# Substitutions in a minibinder designed against bacterial thioredoxin

The starting design is a 67-residue minibinder modelled with the edge of its third strand against bacterial thioredoxin. All structures and binding effects described here come from computation, not experiment.

Target sequence: MAKEFTDSEMDNLLAQESLIVIDFWAEWCGPCKKLSPVIDELAEEYDGVVDIRKCDVEENVEVASKFGVMAIPTIVLVKGGKEITRRTGTIKKDQLKSLIEENK

Starting binder sequence: MAERELRRARPELDPDAYRYLLRLVRRHPRWRIVMEEVEDEDGEKYYRLLFFEGGRLVGPIYVRKRR

Computed backbone of the complex, before any changes:
């Protein structure tokens, strides 16, 4: 199961050098809920290699603001504390896995 | 302008989504909103709100239909 990315943990998480994948979601976003199990699968597959997290935009306004997240769902890849790419809207597991492999 | 458009859609939107969207559009009063019903590959229907800054798409936000 993917861990959360929260306002309180943001500074610590962004201090990591390795790749972090952040899934920005909200309870009222239907496609976000369909993407959630895909994120959980990838989090298990990449356990110990890539830090894959979910960020509830209603509860974590500072994180969402930091990354300028407007579209939901949005996937943001962060490395060395800096955003390296993002994908807005729906995404299939194979496309997201390819994106992760290219940037890990 | 965007706030007025959003208020017209309020009866069709999830209340939590409406509050989130209201805060967003208040920070961006010149955005335009297009709301459309869409259906995914499983037959589930959602509203897709498209936000435009000038002519540029800022991004879609998907909201479940109000029950």
């Amino acid at each position: 199961m993917a861990k959360e990315f929260t306002d309180s943990e943001m500074d610590n998480l962004l201090a990591q050098e390795s790749l972090i994948v952040i899934d920005f979601w909200a309870e009222w976003c239907g496609p976000c809920k369909k993407l959630s199990p895909v994120i959980d699968e990838l989090a298990e597959e990449y356990d110990g290699v890539v830090d894959i997290r979910k960020c509830d935009v209603e509860e974590n306004v500072e994180v969402a603001s930091k990354f300028g997240v407007m579209a939901i769902p949005t996937i943001v890849l962060v490395k060395g504390g800096k955003e390296i790419t993002r994908r807005t809207g729906t995404i299939k597991k194979d496309q997201l896995k390819s994106l992760i492999e290219e940037n890990k | 302008m965007a706030e007025r458009e959003l208020r017209r859609a309020r009866p069709e939107l999830d209340p939590d989504a409406y509050r989130y969207l209201l805060r967003l559009v208040r920070r961006h009063p010149r955005w335009r909103i297009v709301m459309e019903e869409v259906e995914d590959e499983d037959g589930e229907k959602y509203y897709r709100l498209l936000f435009f800054e000038g002519g540029r798409l800022v991004g879609p936000i998907y909201v479940r239909k109000r029950r």

In that strand, binder P60 and Y62 form backbone hydrogen bonds with target I72. Target W28 lies against binder D14, A17, Y20, I61, V63 and R64, while target M70 meets binder L24, H28, W31, V58 and I61. Binder Y46 and Y62 cover target P31. Binder D40, D42 and E44 form salt bridges with target K34, and binder E41 with target K92.

Each round is compared with the current lead, initially this design.

## Round 1: Y to K at position 62

Predicted binding is sharply reduced by Y to K at position 62. In the lead, this tyrosine rests against target P31 and P73, and its backbone hydrogen-bonds to target I72. The variant cannot be placed reliably on the target. A flexible, charged lysine probably replaces a flat ring poorly beside these nonpolar prolines.

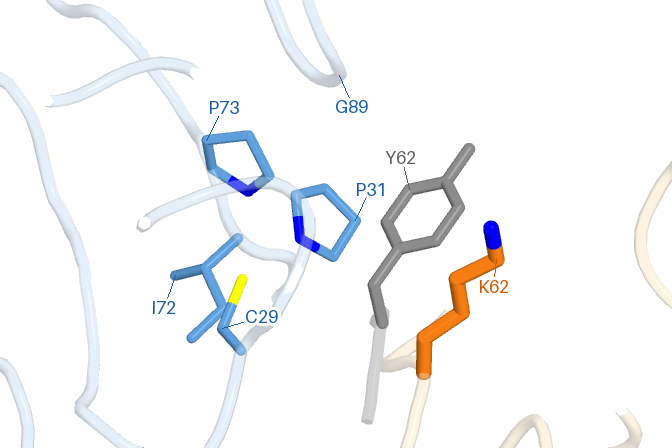
Binder Y to K at position 62 near target P31, I72 and P73, with the old side chain gray, the new one orange and target residues blue. The close-ups each come from a single predicted structure, whose polar contacts are dashed; the description keeps to bonds found in a majority of the models.

## Round 2: Y to N at position 62

The substitution Y to N at position 62 is computed to be unfavorable. No dependable binding arrangement emerges. Asparagine is short and polar, and likely cannot cover target P31 and P73 as tyrosine does.

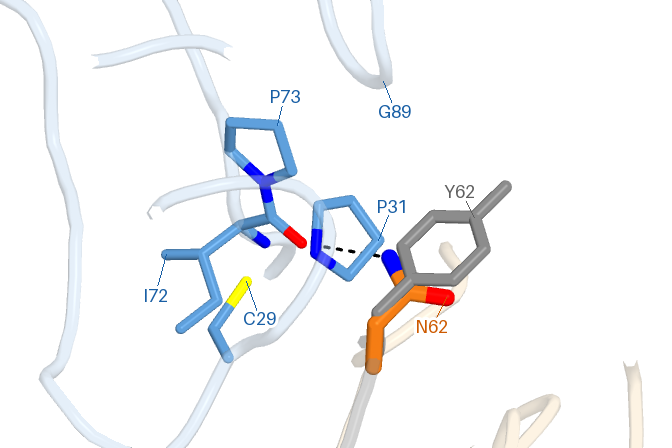
Binder Y to N at position 62, beside target P31, I72 and P73.

## Round 3: E to W at position 44 and Y to L at position 62

Together, E to W at position 44 and Y to L at position 62 come out far behind in the prediction. The pair removes both a charged partner of target K34, on the binder's second strand, and the ring against the target prolines. The modelled complex is uncertain, and this round cannot divide the loss between them.

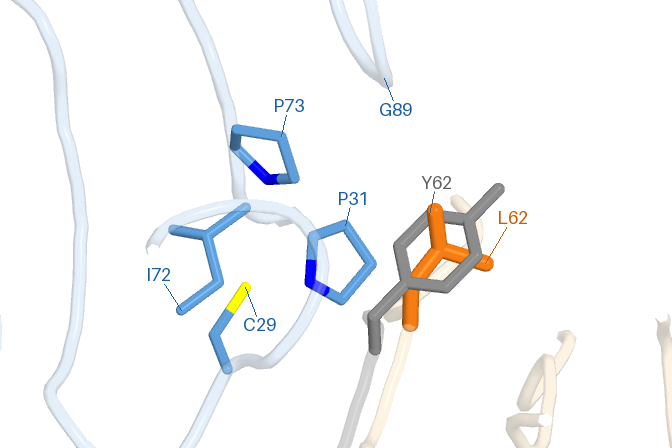
Binder Y to L at position 62, with target C29, P31, I72 and P73.

## Round 4: Y to H at position 62

With Y to H at position 62, the modelled interaction gets weaker. The binder again has no well-defined placement. Histidine is aromatic but smaller and more polar than tyrosine, which suggests that the target's proline surface needs more than just any ring.

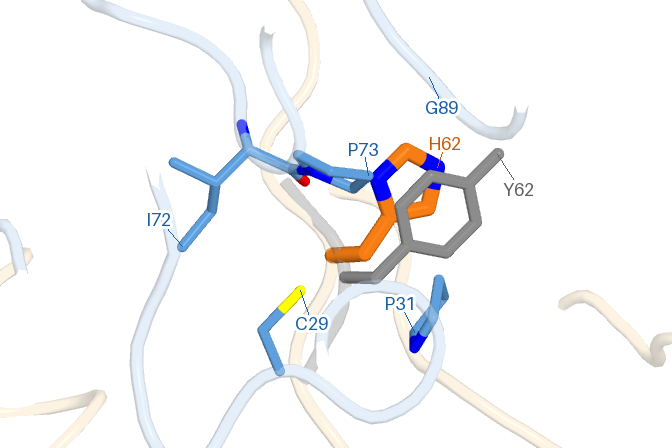
Binder Y to H at position 62, near target P31, I72 and P73.

## Round 5: Y to V at position 46 and Y to I at position 62

Combining Y to V at position 46 with Y to I at position 62 is predicted to be strongly deleterious. Binder Y46, on the second strand, normally contacts target G30 and P31, so both rings over P31 disappear at once. No trustworthy complex results. The branched replacements may cover this surface poorly, although neither is tested alone.

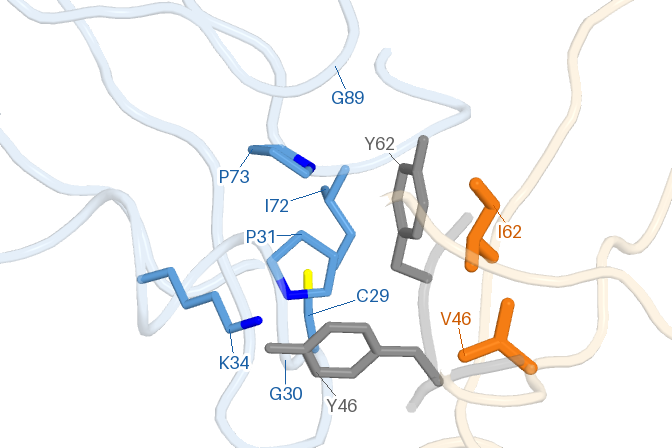
Binder Y to V at position 46 and Y to I at position 62, around target G30, P31 and P73.

## Round 6: R to Q at position 64

Predicted binding is essentially unchanged by R to Q at position 64. In this loop just beyond the third strand, glutamine preserves arginine's side-chain contact and backbone hydrogen bond with target W28. It trades a hydrogen bond to the backbone of target E27 for one to target K33. The positive charge appears dispensable, and the lead stays as it is.

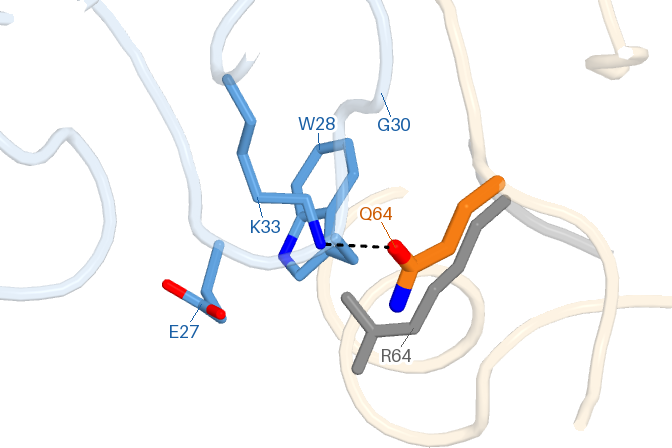
Binder R to Q at position 64, among target E27, W28 and K33.

## Round 7: E to Y at position 44

The change from E to Y at position 44 is predicted to be neutral. The salt bridge to target K34 is lost, and tyrosine finds no lasting contact. Binder D40 and D42 also pair with that lysine in the lead, which may make E44 redundant. The substitution is not kept.

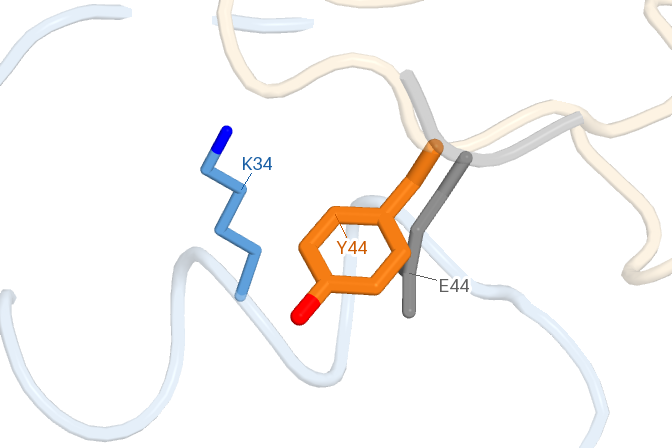
Binder Y replacing E at position 44, shown with target K34.

## Round 8: Y to L at position 62 and R to Q at position 64

Pairing Y to L at position 62 with R to Q at position 64 is computed to be unfavorable. The model cannot settle on a bound position. Because Q64 alone is neutral, leucine is the likelier cause, suggesting that hydrophobicity alone does not reproduce tyrosine's fit against target P31 and P73.

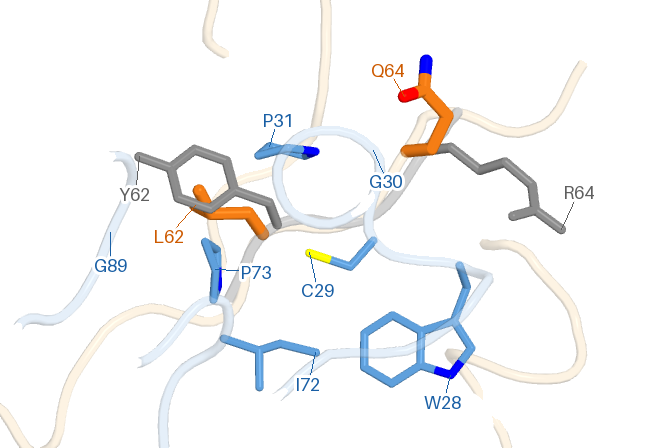
Binder Y to L at position 62 and R to Q at position 64, alongside target W28, P31 and P73.

## Round 9: V to A at position 63

Predicted binding is improved by V to A at position 63, and this variant becomes the current lead. Like valine, alanine touches target W28 from the third strand. Elsewhere, binder Y20 gives up contact with target I72 and hydrogen-bonds to the backbone of target M70, while binder Y62 reaches target T90. The smaller side chain may let the binder settle more comfortably around the tryptophan.

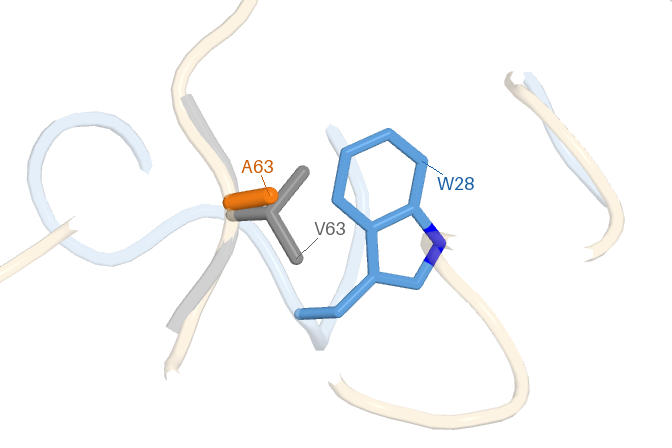
Binder V to A at position 63, next to target W28.

## Round 10: A to L at position 17

The modelled interaction gets much weaker with A to L at position 17. The alanine, in the binder's second helix, sits directly against target W28, whereas the leucine variant has no reliable placement. There is probably too little room for the larger side chain.

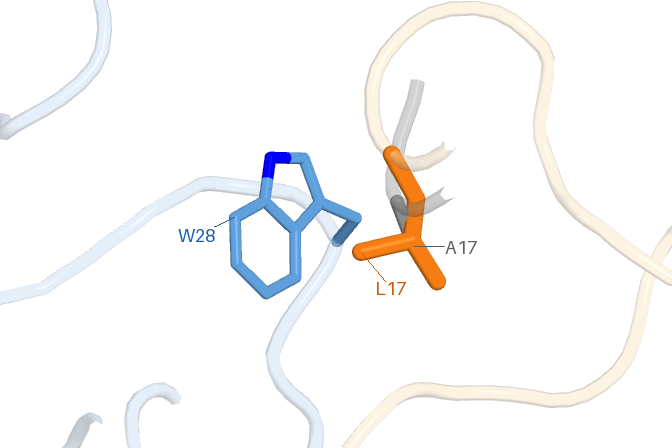
Binder A to L at position 17, facing target W28.

## Round 11: E to Q at position 44

The substitution E to Q at position 44 comes out about level in the prediction and is not retained. The salt bridge with target K34 fades to a marginal contact. The Y20 hydrogen bond and Y62 contact that the binder gained in round 9 also disappear, so neither seems decisive. As with tyrosine here, losing the charge has little computed cost.

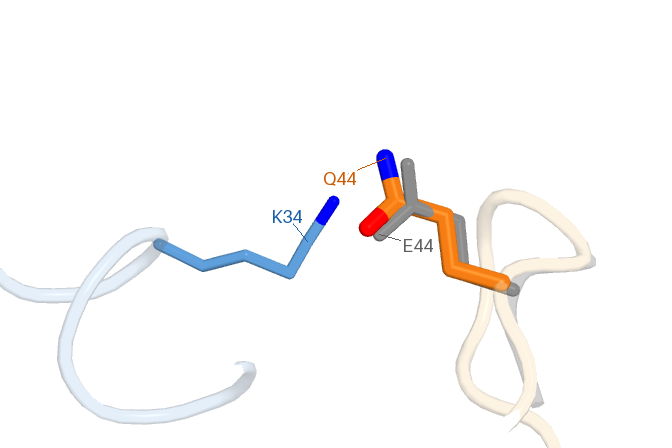
Binder E to Q at position 44, shown with target K34.

## Round 12: R to G at position 64

Predicted binding is reduced by R to G at position 64. Glycine keeps the backbone hydrogen bond to target W28 but loses the side-chain contact with it and the bond to target E27. Binder Y20 now touches target E58, while binder Y20 and L24 lose contacts with target M70, and binder Y62 with target T90. Since glutamine is tolerated without the E27 bond, lost packing on W28 or added backbone flexibility is the more plausible cause.

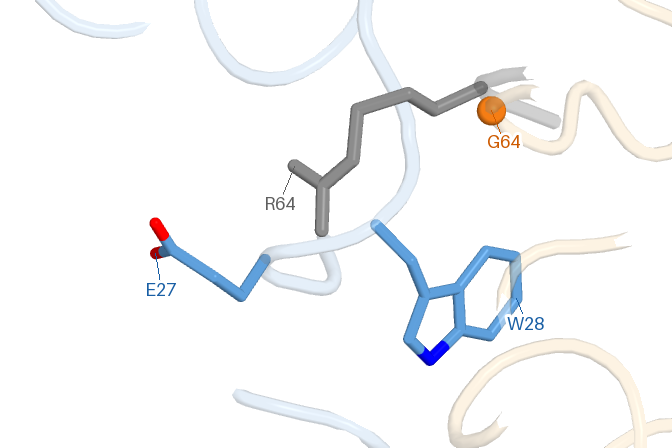
Binder R to G at position 64, near target E27 and W28.

## Round 13: E to L at position 12

The substitution E to L at position 12 is computed to be favorable and enters the lead alongside A63. Neither side chain, in the binder's first helix, makes a persistent contact with the target. The contacts do not explain the gain.

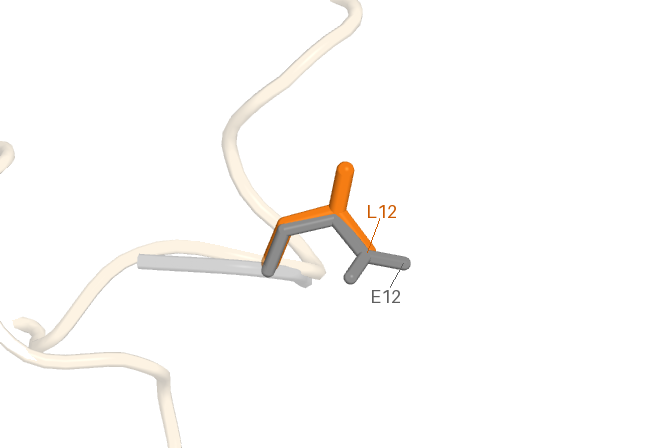
Binder E to L at position 12, with no target residue close enough to be drawn.

## Round 14: A to V at position 63

Reverting A to V at position 63 comes out behind in the prediction, so alanine stays. Valine still meets target W28, but binder Y20 loses its hydrogen bond to target M70, and binder L24 its contact with that residue. This agrees with round 9 and suggests that the extra bulk shifts how the binder sits.

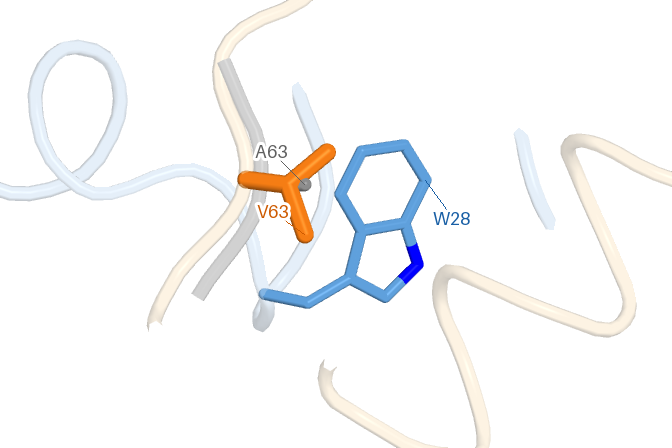
Binder A to V at position 63, against target W28.

## Round 15: P to S at position 60

The modelled interaction gets stronger with P to S at position 60, which is carried forward. This third-strand residue keeps its backbone hydrogen bond with target I72 and adds one with target M70. Serine has the backbone NH that proline lacks, which plausibly extends the strand pairing. Binder I61 moves its contact from target M70 to I72. The predicted gain comes despite binder Y20 and L24 losing their contacts with M70, and binder D16 approaching the similarly charged target E58.

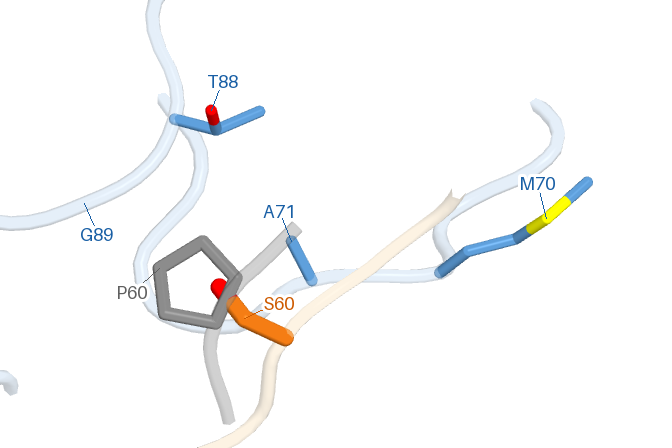
Binder P to S at position 60, with target M70, A71, T88 and G89.

## Round 16: Y to R at position 46

Predicted binding is greatly reduced by Y to R at position 46. The lead's tyrosine lies against target P31, while the arginine variant yields no credible complex. A flexible, charged side chain probably suits this nonpolar surface less well than a broad ring.

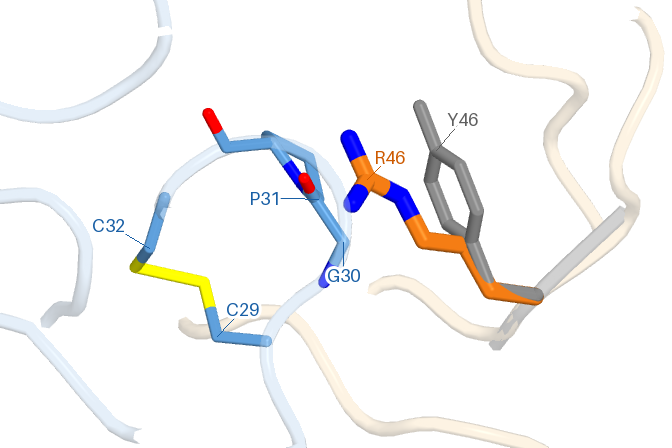
Binder Y to R at position 46, laid onto the earlier design's pose near target G30 and P31.

## Round 17: A to W at position 17 and G to F at position 59

Introducing A to W at position 17 with G to F at position 59 is computed to be highly unfavorable. In the lead, A17 abuts target W28, and G59, on the third strand, only grazes target M70. The variant's placement is unresolved. Crowding at position 17 would fit the leucine result, but either large ring could be responsible.

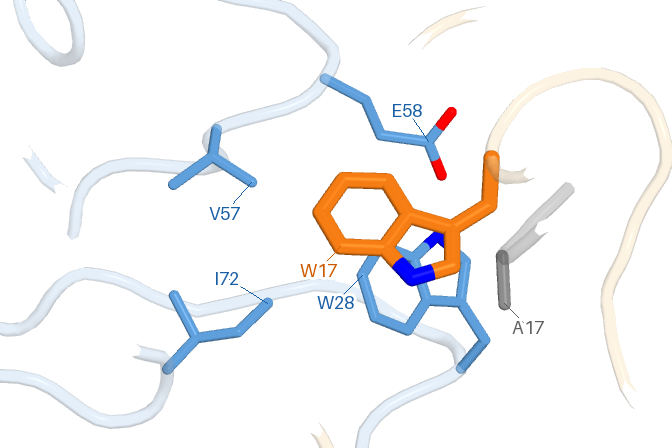
Binder A to W at position 17, laid onto the earlier design's pose beside target W28, V57, E58 and I72.

## Round 18: L to M at position 24 and R to Q at position 67

Jointly, L to M at position 24 and R to Q at position 67 are predicted to be beneficial, and both are kept. In the second helix, methionine brushes target M70, which leucine no longer contacts consistently. The terminal residue 67 has no stable target contact before or after. These small differences do not clearly explain the gain, and neither substitution can be credited separately.

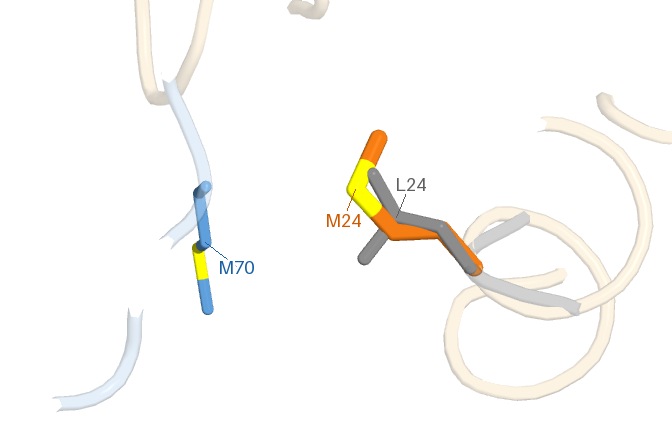
Binder L to M at position 24, near target M70.

## The final design

The round 18 design is the best overall and comes out far ahead of the start in the prediction, with a confidently modelled interface. It carries L12, M24, S60, A63 and Q67.

Final binder sequence: MAERELRRARPLLDPDAYRYLLRMVRRHPRWRIVMEEVEDEDGEKYYRLLFFEGGRLVGSIYARKRQ

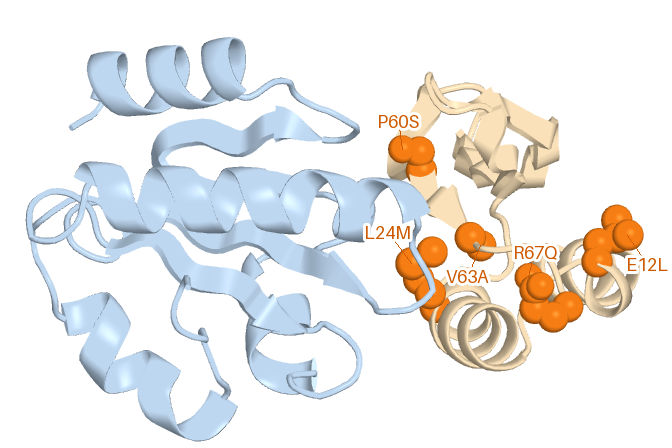
The whole final complex, with the target pale blue, the binder pale orange and side chains that differ from the start as orange spheres.

## What this target wants from a binder

The predictions favor a strand that pairs with the backbone of target M70 and I72 through binder positions 60 and 62, with serine preferred to proline at 60. They also favor tyrosines at binder positions 46 and 62, covering target P31 and, from 62, P73. Every variant lacking either ring is predicted to bind less well, so charged, smaller polar and aliphatic replacements are best avoided.

Around target W28, where binder D14, Y20 and I61 also sit, the predictions favor alanine at positions 17 and 63 and disfavor added bulk. Position 64 appears to need a side chain that can lie against the tryptophan, such as arginine or glutamine, rather than glycine.

Acidic binder residues pair with target K34 and K92 in the final model, but the charge at position 44 can be removed with little predicted effect, and the others are untested. The clearest computed preferences are for backbone pairing, aromatic cover over the prolines and room for the target's tryptophan.